Substitutions at the interface of a nanobody and an acidic helical surface

The target, a Crp/Fnr family transcriptional regulator from Gammaproteobacteria (the chain shown may be one domain of it), presents a demanding chemical problem. Its binding site is largely helical and crowded with glutamates, yet it also holds a small apolar strip and a few basic residues. A binder must therefore answer negative charge, fill a greasy patch and satisfy a lysine, all within one footprint. Here a nanobody is altered round by round, each time starting from the best design so far, called the reference. Structures and binding outcomes alike are computed, not measured, and may be mistaken.

Target sequence: MDAFDQLRKIFSALSGDDRNALLRYATFLHHDGDGVKSGEVVEAAAKENPQGLLRPKNERVVMAIRRLSETYPMLNHDKLLKQSADLMSAHLVSGREAAEVIDELEEIFQSHYQIYIDE
Starting nanobody: EVQLVESGGGLVQPGGSLRLSCTTSTSFIHIRTLGWYRQAPGKQRELVASITSLGRTKYADSMKGRFTISRDNARNTVFLEMNNLTTEDTAVYYCNALRLQRDGDFRDYWGQGTQVTVSS

Backbone model:
Amino acid sequence: MDAFDQLRKIFSALSGDDRNALLRYATFLHHDGDGVKSGEVVEAAAKENPQGLLRPKNERVVMAIRRLSETYPMLNHDKLLKQSADLMSAHLVSGREAAEVIDELEEIFQSHYQIYIDE
Amino acid sequence: EVQLVESGGGLVQPGGSLRLSCTTSTSFIHIRTLGWYRQAPGKQRELVASITSLGRTKYADSMKGRFTISRDNARNTVFLEMNNLTTEDTAVYYCNALRLQRDGDFRDYWGQGTQVTVSS
């Protein structure tokens, strides 16, 4: 059995987290043929955490979108942008209350973050 | 794909209580909103109660004070506790999940429904 076939079998049996770790290690080995040693931990594979920004009282929708974008800087998805814009339009055009729209914005951002974590 | 299985429906006398359960085939972690809807014969399906991933609940006005939605994330189960039932509550009750897909779109999933009949 050649080495690639063996690696394929191992990879198929691993959890999603372990698959990611293996890929990151392989990328590390490929990236620098003769690594320095300084003892640095490979952080490129770690998932980013949300920033700890608190929701102000009486927040305006525009400011909430800015705050949530800063809370989740790792999220870069065109569907999230569209979903946020649709909620802004519901506030500005259809007159939905800011607090309700902001509640929904937080739920949408959290949903996208959960997909990011599971990737 | 998400599969939803309702249980707990049945026949009950006016003033009685029932507890509906809905179990999902996937973790609640990706489900933005879980809800219960109902449809009486000849009527349109209507929201009864919903609960979001952050715990925010909504109830239709006619259900306030009588119905309670809750969830058990460890068991991937959402509940509807129905108290002080009347004949107007007779309907098929459907579980609904609004889930974010990996392509970034939200999709609704529906259970098969469980019959609740309130009759003397």
């Amino acid at each position: 059995m050649d080495a690639f076939d063996q690696l394929r079998k191992i990879f198929s049996a691993l959890s999603g987290d372990d698959r990611n770790a293996l890929l990151r290690y392989a990328t590390f080995l490929h990236h620098d043929g003769d690594g320095v040693k300084s003892g640095e931990v490979v952080e490129a594979a770690a998932k980013e955490n949300p920033q700890g920004l608190l929701r102000p009282k009486n927040e305006r929708v525009v400011m909430a979108i800015r705050r949530l974008s800063e809370t989740y800087p790792m999220l870069n998805h065109d569907k999230l942008l569209k979903q946020s814009a649709d909620l802004m339009s519901a506030h500005l055009v259809s007159g939905r209350e800011a607090a309700e729209v902001i509640d929904e914005l937080e739920e949408i951002f959290q949903s996208h973050y959960q997909i990011y974590i599971d990737e | 794909e998400v599969q939803l299985v309702e249980s707990g429906g049945g026949l009950v006398q006016p003033g009685g209580s029932l507890r509906l359960s809905c179990t999902t085939s996937t973790s609640f972690i990706h489900i933005r909103t879980l809800g219960w809807y109902r449809q009486a014969p000849g009527k349109q399906r209507e929201l009864v109660a919903s609960i979001t991933s952050l715990g925010r609940t909504k109830y239709a006005d006619s259900m306030k004070g009588r119905f309670t939605i809750s969830r058990d994330n460890a068991r991937n189960t959402v509940f509807l506790e129905m108290n002080n039932l009347t004949t107007e509550d007779t309907a098929v009750y459907y579980c609904n999940a609004l889930r974010l897909q990996r392509d970034g779109d939200f999709r609704d999933y529906w259970g098969q429904g469980t019959q609740v009949t309130v009759s003397s």

Residues are numbered sequentially along each chain, and the prefix p. marks a substitution in the nanobody. In the starting model, CDR1 and CDR2 supply Arg32, Arg56 and Lys58, which pair with the target's Glu104, Glu107 and Glu100. CDR3 lays Leu100 and Phe106 over the apolar strip around the target's Ile108, Ser111 and Ile115, while Asp103, Gly104 and Asp105 meet the target's Lys79 and Gln83.

1. Owing to p.Lys58Leu and p.Gly104Asn, the complex is predicted to weaken severely, and the starting design remains the reference. Lys58 in CDR2 forms a salt bridge with the target's Glu100, though it also lies near the like-charged Arg96. Gly104 in CDR3 offers a backbone hydrogen bond to the target's Gln83. The variant's own placement is unresolved, but leucine cannot answer a glutamate's charge, which probably contributes.

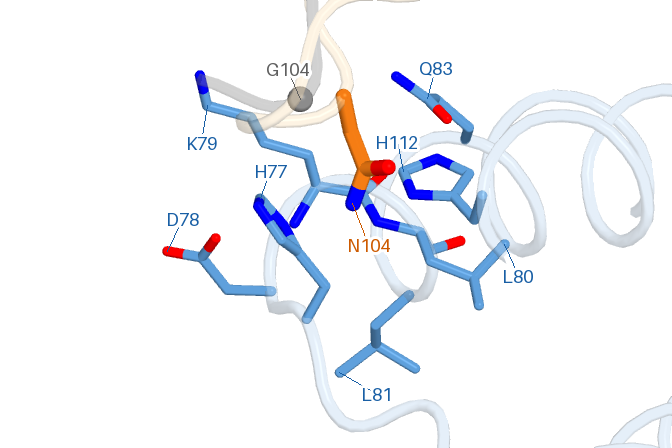
Close-up of p.Gly104Asn laid onto the earlier pose, near target residues Lys79, Gln83 and His112, with the old side chain gray, the new one orange and the target blue. Throughout, dashed lines are the polar contacts of just the one model drawn; only those that persist from model to model count as bonds in the text.

2. Benchmarked against the reference, the variant with p.His30Leu, p.Thr52Lys, p.Leu54Asn and p.Phe106Ile is predicted to rank far lower for binding, so it is set aside. In the reference, His30 hydrogen-bonds to the target's Asp118, Thr52 to its Glu107, Leu54 lies against Glu106 and Glu107, and Phe106 covers Gln83, Ile108 and Ser111. No reliable pose shows what replaces these contacts. Leucine at position 30 cannot hydrogen-bond through its side chain, one plausible cost among four changes.

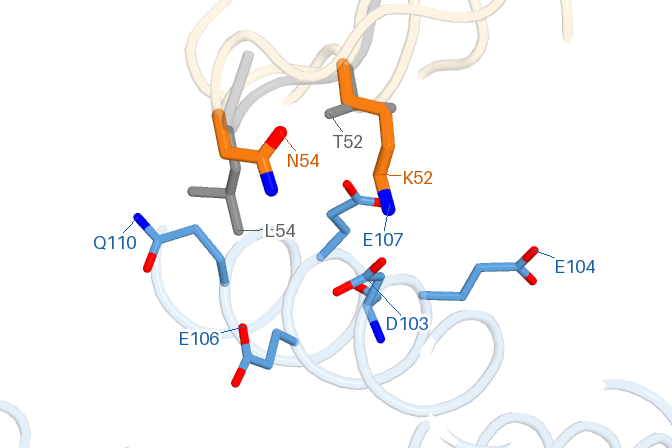
Close-up of p.Leu54Asn and p.Thr52Lys laid onto the earlier pose, near target residues Asp103, Glu106 and Glu107.

3. The p.Leu54Ile, p.Asp103Phe mutant should bind the target much less avidly than the reference, which stays in place. Leu54 rests on the target's Glu106 and Glu107 from CDR2; Asp103, in CDR3, makes a backbone hydrogen bond to the target's Lys79. Isoleucine is a mild change, whereas phenylalanine puts a bulky, uncharged ring beside a lysine, so the latter is the likelier problem. The model gives no trustworthy placement to confirm this.

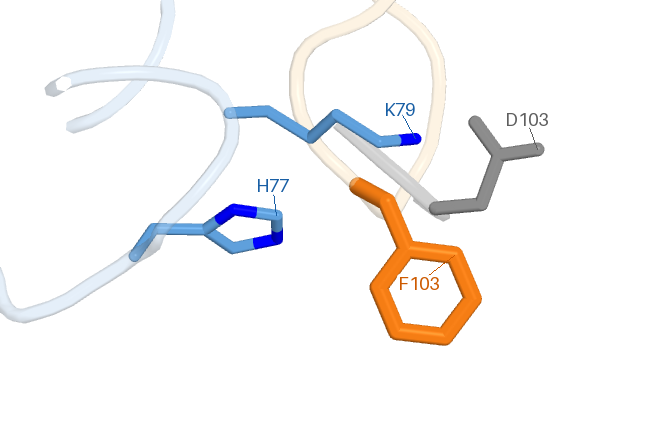
Close-up of p.Asp103Phe laid onto the earlier pose, near target residues His77 and Lys79.

4. Tagged p.Ile29Tyr and p.Arg32Trp, the binder is now predicted to bind the target far less readily, and the reference is kept. Both positions are in CDR1. Ile29 lies against the target's Gln114, while Arg32 pairs with Glu104 and covers Ile108. Tryptophan could still cover an apolar residue but carries no positive charge for the glutamate, a probable loss. The new contacts themselves cannot be read with confidence.

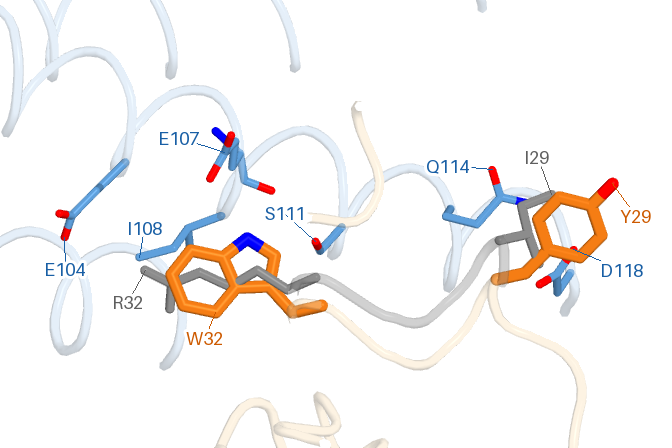
Close-up of p.Arg32Trp and p.Ile29Tyr near target residues Glu104, Ile108 and Gln114.

5. The affinity of the p.Ser53Gly, p.Arg56Lys variant probably sinks below that of the reference, which is retained. Ser53 only grazes the target's Glu107, whereas Arg56 forms a salt bridge with that residue and lies against Asp103. Lysine preserves the positive charge, so charge alone does not explain the decline. With the variant's pose uncertain, the two CDR2 changes cannot be separated.

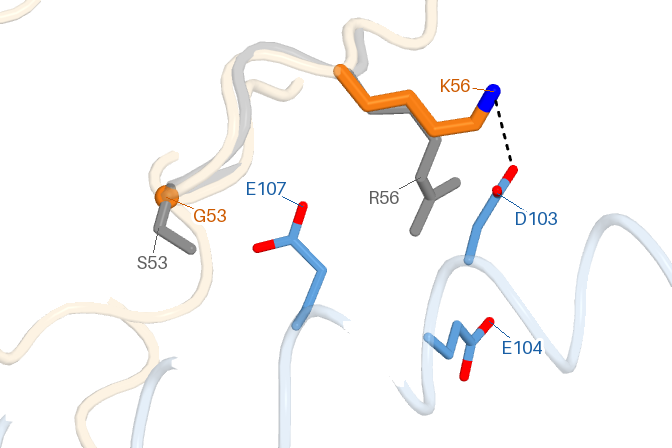
Close-up of p.Arg56Lys and p.Ser53Gly near target residues Asp103, Glu104 and Glu107.

6. Owing to p.Thr52Ser and p.Ser53Asn, the complex is predicted to strengthen greatly, and this variant becomes the reference. Ser52 keeps the hydrogen bond and packing that Thr52 made with the target's Glu107. Asn53 turns a glancing touch into side-chain hydrogen bonds to the backbone of Glu107 and to Ser111, with packing on Glu107. The polar amide probably suits this hydrophilic helix face, although His30 loses its packing on Asp118.

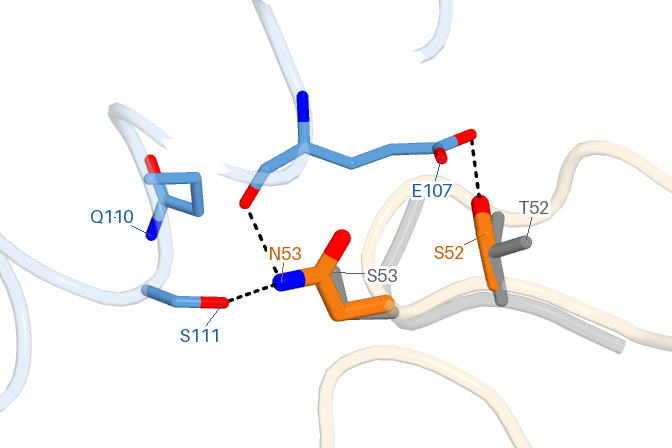
Close-up of p.Ser53Asn and p.Thr52Ser near target residues Glu107, Gln110 and Ser111.

7. Benchmarked against the new reference, the variant with p.His30Tyr, p.Asn53Ser, p.Asp105Gly and p.Phe106Tyr is predicted to rank far lower for binding and is not carried forward. Asn53 brings its hydrogen bonds to the target's Glu107 and Ser111, and Asp105 a salt bridge to Lys79. Glycine has no side chain with which to pair with that lysine, a likely cost. His30 and Phe106 change too, and the resulting pose is unclear.

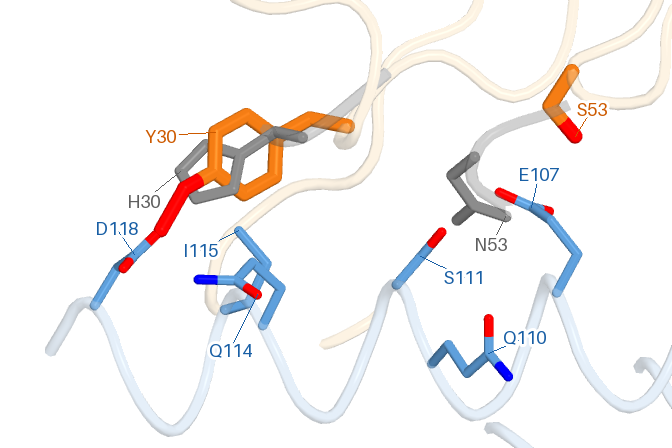
Close-up of p.His30Tyr and p.Asn53Ser near target residues Glu107, Ser111, Gln114 and Asp118.

8. The p.Arg56Tyr, p.Asp105Ser mutant should bind the target far less avidly than the reference, which stands. Arg56 now pairs with both Asp103 and Glu107 on the target, while Asp105 pairs with its Lys79. Both replacements are uncharged, so each probably gives up electrostatic attraction. The model does not settle where the new side chains go.

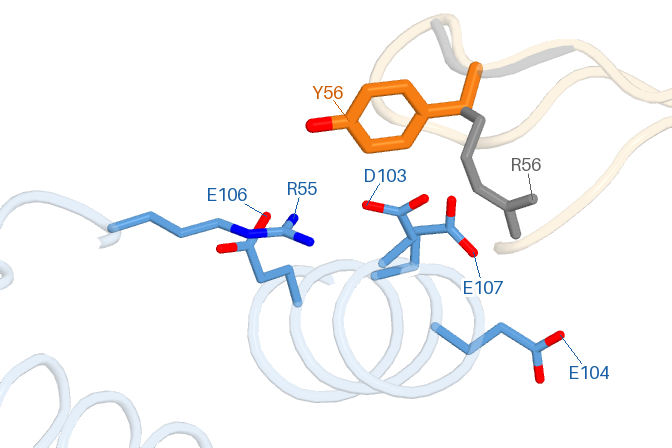
Close-up of p.Arg56Tyr laid onto the earlier pose, near target residues Asp103, Glu106 and Glu107.

9. Tagged p.Arg102Lys and p.Phe106Tyr, the binder is now expected to bind the target less readily, and the reference is unchanged. Both residues are in CDR3. Position 102 merely shifts from a light touch on the target's Ile115 to one on Glu119. Tyr106 still packs on Gln83 but no longer on Ile108 or Ser111. Tyrosine's added polarity may fit the apolar strip less well, despite renewed packing of His30 on Asp118.

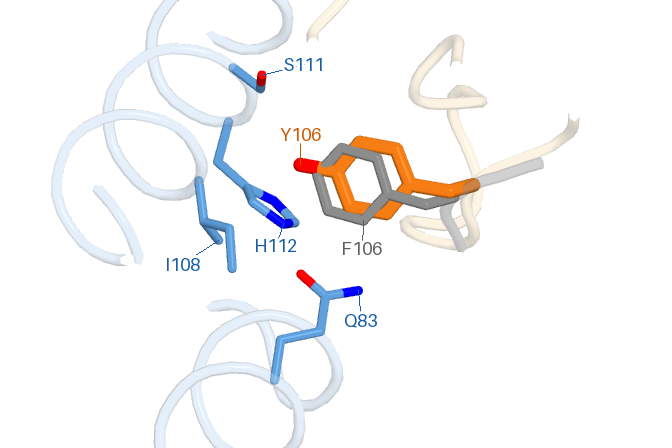
Close-up of p.Phe106Tyr near target residues Gln83, Ile108, Ser111 and His112.

10. The affinity of the p.Arg32Ser, p.Arg56Lys, p.Leu100Tyr, p.Arg102Lys variant probably sinks far below that of the reference, which is kept. Arg32 pairs with the target's Glu104, Arg56 with Asp103 and Glu107, and Leu100 fills the strip at Ser111, His112 and Ile115; Arg102 contributes little. Serine removes one positive charge facing the acidic helix, probably a handicap, but the variant's contacts are not resolved.

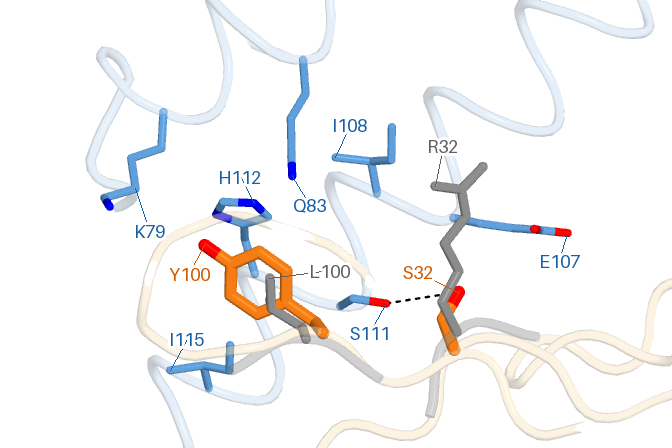
Close-up of p.Leu100Tyr and p.Arg32Ser near target residues Glu107, Ile108, Ser111 and Ile115.

11. Owing to p.His30Arg, p.Leu100Tyr, p.Asp103Trp and p.Phe106Lys, the complex is predicted to weaken severely, so the reference holds. Arg30 gains a salt bridge with the target's Asp118, and Tyr100 packs on Gln83, Ile108, Ser111 and His112. Against that, Trp103 loses the backbone hydrogen bond to Lys79, and Lys106 has no lasting contact where Phe106 had packed. A charged lysine is probably a poor substitute for an aromatic ring here. Arg32 also exchanges its Glu104 partner for Glu107.

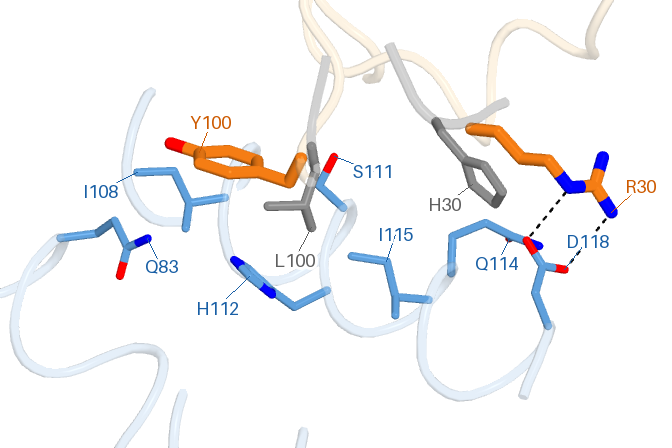
Close-up of p.Leu100Tyr and p.His30Arg near target residues Gln83, Ser111, His112 and Asp118.

12. Benchmarked against the reference, the variant with p.Ile29Met, p.Arg32Gly, p.Leu100Ile and p.Arg102Pro is predicted to rank far lower for binding and is dropped. The reference uses Ile29 against the target's Gln114, Arg32 against Glu104 and Ile108, and Leu100 against Ser111, His112 and Ile115. Glycine strips position 32 of both charge and bulk, the most evident chemical loss. No dependable pose apportions the effect.

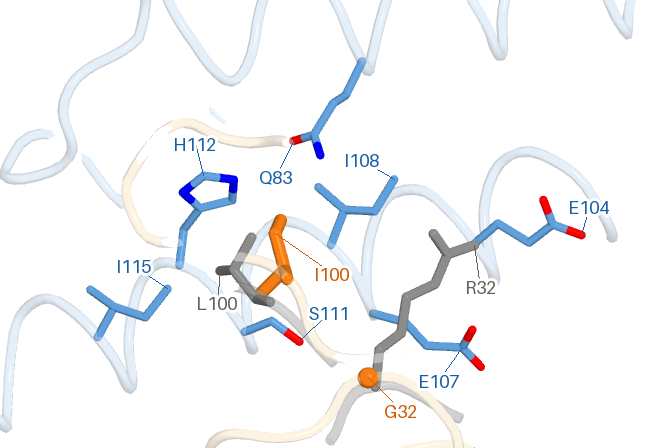
Close-up of p.Leu100Ile and p.Arg32Gly near target residues Glu104, Ile108, Ser111 and Ile115.

13. The p.His30Gln, p.Arg32His mutant should bind the target more avidly than the reference, and takes its place. Gln30 keeps the hydrogen bond to the target's Asp118 but sheds packing on Gln114 and Ile115. His32 gives up the salt bridge with Glu104, yet its side chain hydrogen-bonds to the backbone of Glu107 and to Ser111 while packing on Glu107 and Ile108. Those polar contacts may offset the missing charge, even as Lys58 loses Glu100 and Phe106 loosens.

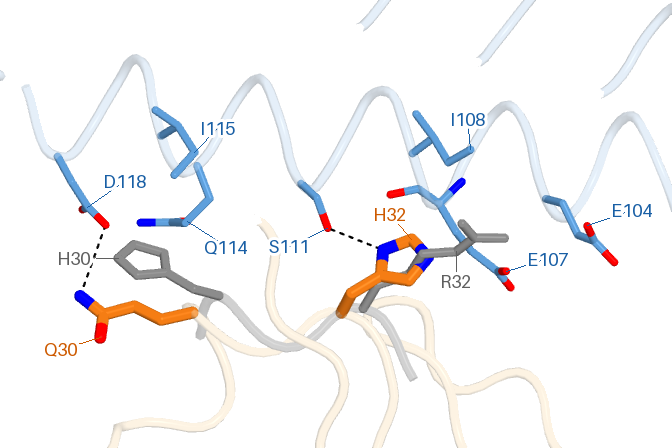
Close-up of p.Arg32His and p.His30Gln near target residues Glu104, Glu107, Ser111 and Asp118.

14. Tagged p.Phe28Leu, p.Ile29Lys, p.Thr33Ile and p.Gln101Glu, the binder is now predicted to bind the target more readily, and becomes the reference. The altered residues themselves explain little: Lys29 and Glu101 only brush the target's Gln114 and Ile115, and positions 28 and 33 make no steady contact. Elsewhere, Lys58 gains salt bridges with Glu100 and Glu104, while His32 loses its bond to the Glu107 backbone. The added pairing of opposite charges may account for the gain.

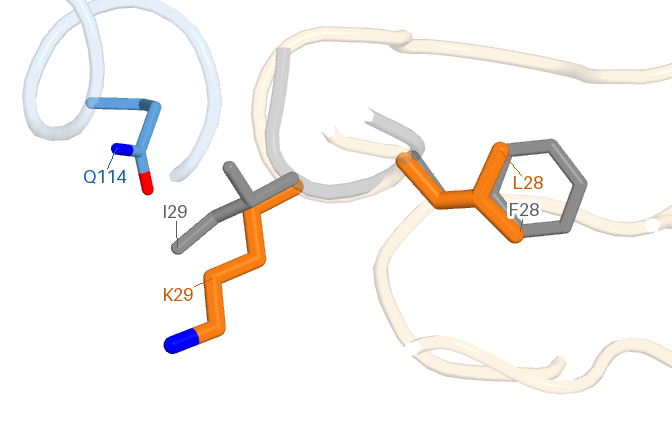
Close-up of p.Ile29Lys and p.Phe28Leu near target residue Gln114.

15. The affinity of the p.Leu54Asn, p.Arg102Trp variant probably sinks below that of the reference, which remains. Asn54 gains a hydrogen bond to the target's Gln110 and still packs on Glu107, but loses Glu106. Trp102 keeps only a faint touch on Ile115, where Arg102 also brushed His77, Asp118 and Glu119. Replacing arginine removes a positive charge near acidic residues, a possible contributor.

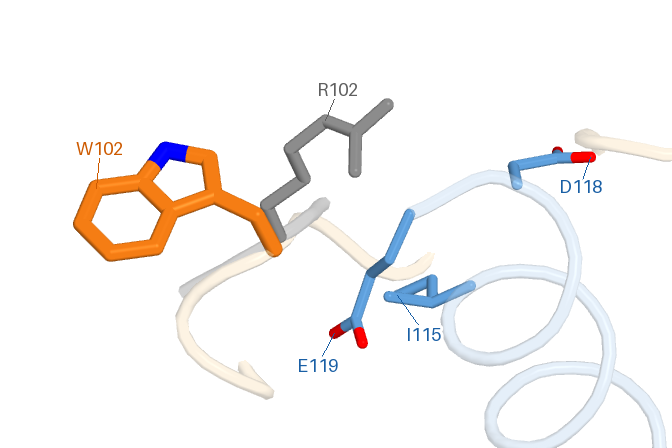
Close-up of p.Arg102Trp near target residues Ile115, Asp118 and Glu119.

16. Owing to p.Asp103Glu and p.Phe106Tyr, the complex is predicted to weaken severely, leaving the reference as it was. Glu103 keeps the negative charge but loses the backbone hydrogen bond to the target's Lys79. Tyr106 touches Gln83 and Ile108 as lightly as Phe106 does, and Lys29 gains packing on Gln114. The lost hydrogen bond is the clearest deficit, though it may not explain so large a drop.

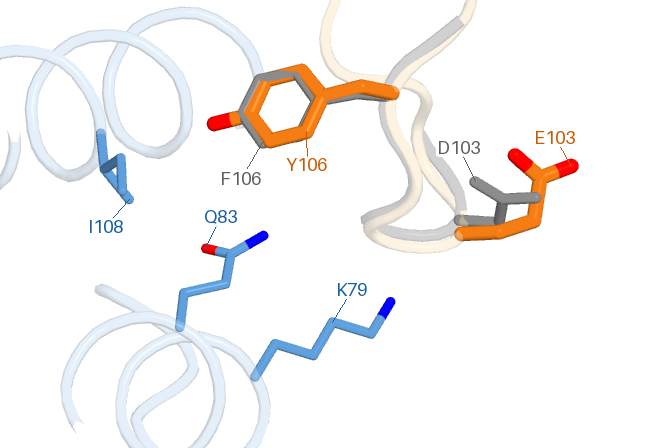
Close-up of p.Phe106Tyr and p.Asp103Glu near target residues Lys79, Gln83 and Ile108.

17. Benchmarked against the reference, the variant with p.Ser52Thr and p.Leu100Tyr is predicted to rank lower for binding and is discarded. Thr52 preserves the contacts with the target's Glu107. Tyr100 retains its packing on Ser111, His112 and Ile115 and adds a hydrogen bond to His112. Locally, nothing looks worse; Lys58, however, loses its salt bridge with Glu104, which may matter on so acidic a surface.

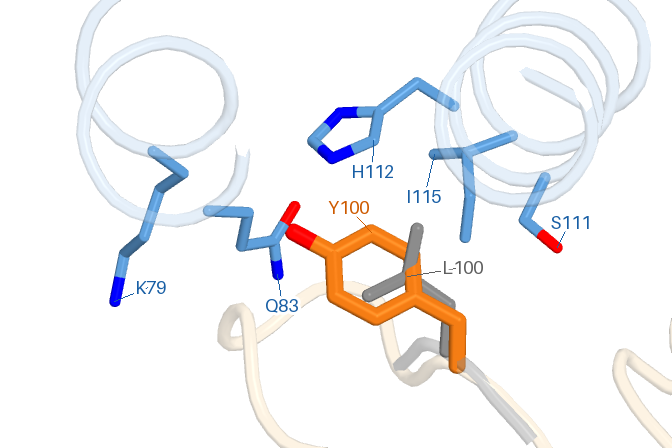
Close-up of p.Leu100Tyr near target residues Gln83, Ser111, His112 and Ile115.

18. The p.Asn53Ser, p.Leu100Phe, p.Asp103Phe, p.Phe106Trp mutant should bind the target far less avidly than the reference, which survives. At stake are the hydrogen bonds of Asn53 to Glu107 and Ser111 on the target, Leu100's apolar packing, and the backbone bond from Asp103 to Lys79. Three bulky aromatic residues in one loop may crowd the surface, but the uncertain pose leaves this untested.

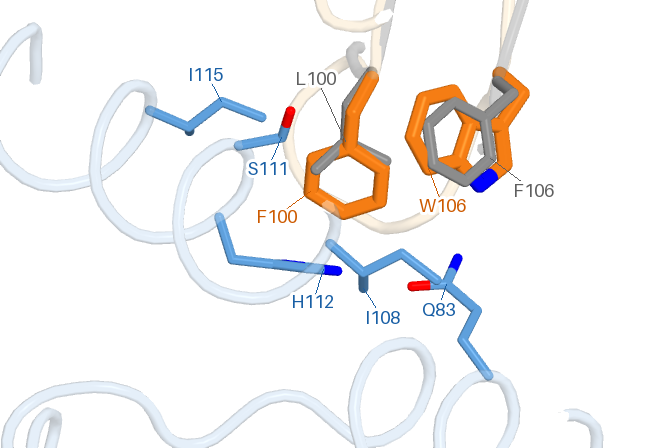
Close-up of p.Leu100Phe and p.Phe106Trp laid onto the earlier pose, near target residues Gln83, Ile108, Ser111 and Ile115.

19. Tagged p.Ser52Asp, p.Asn53Phe, p.Leu54Arg and p.Arg102Lys, the binder is now predicted to bind the target far less readily, and the reference is again retained. Ser52 and Asn53 both hydrogen-bond to the target's Glu107, and Leu54 packs beside them on Glu106, Glu107 and Gln110. Aspartate brings negative charge towards a glutamate, so repulsion is a reasonable suspicion. The new arrangement is not defined well enough to verify it.

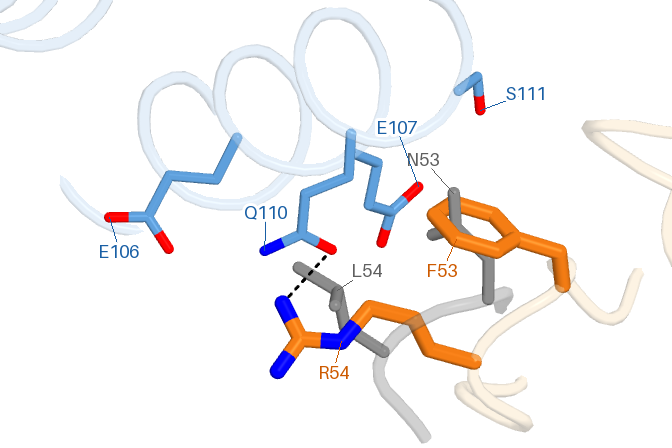
Close-up of p.Asn53Phe and p.Leu54Arg near target residues Glu106, Glu107, Gln110 and Ser111.

The best design overall is therefore the variant from round 14, which also carries the substitutions of rounds 6 and 13. It is predicted to bind far better than the starting nanobody.

Final nanobody: EVQLVESGGGLVQPGGSLRLSCTTSTSLKQIHILGWYRQAPGKQRELVASISNLGRTKYADSMKGRFTISRDNARNTVFLEMNNLTTEDTAVYYCNALRLERDGDFRDYWGQGTQVTVSS

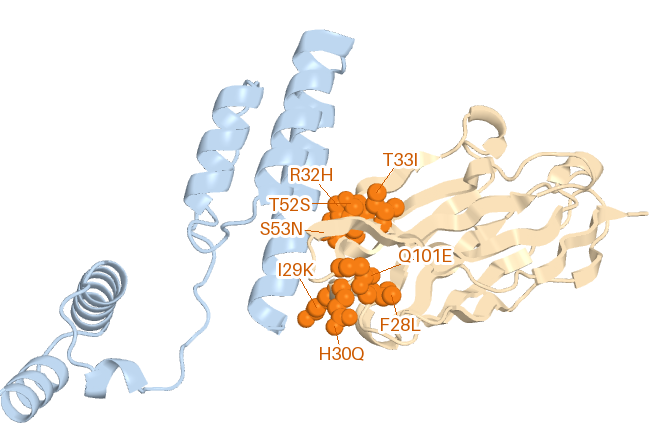
The whole final complex, with the target pale blue, the binder pale orange and the side chains that differ from the start shown as orange spheres.

What this target wants, so far as the predictions show, is a polar and positively charged CDR1 and CDR2 beside a compact CDR3. At binder positions 52 and 53, they favor small or medium polar side chains, here serine and asparagine, that hydrogen-bond around the target's Glu107 and Ser111; the variant with aspartate and phenylalanine there fares badly. Position 32 accepts histidine, while the variants bearing tryptophan, serine or glycine there all fall behind. Arg56 and Lys58 answer the acidic residues and are best left basic, although lysine at position 56 accompanies losses too.

Leu54 and Leu100 are best kept: every variant that replaces either one falls behind, even when tyrosine at position 100 gains a hydrogen bond. Phe106 likewise has no successful replacement, despite its light contacts in the final model. At the other end of the site, the predictions favor retaining Asp103 and Gly104, whose backbones bond to the target's Lys79 and Gln83, and Asp105, whose negative charge pairs with Lys79. Throughout, substitutions are tested in groups, so these preferences belong to combinations, and no single residue's contribution is proven.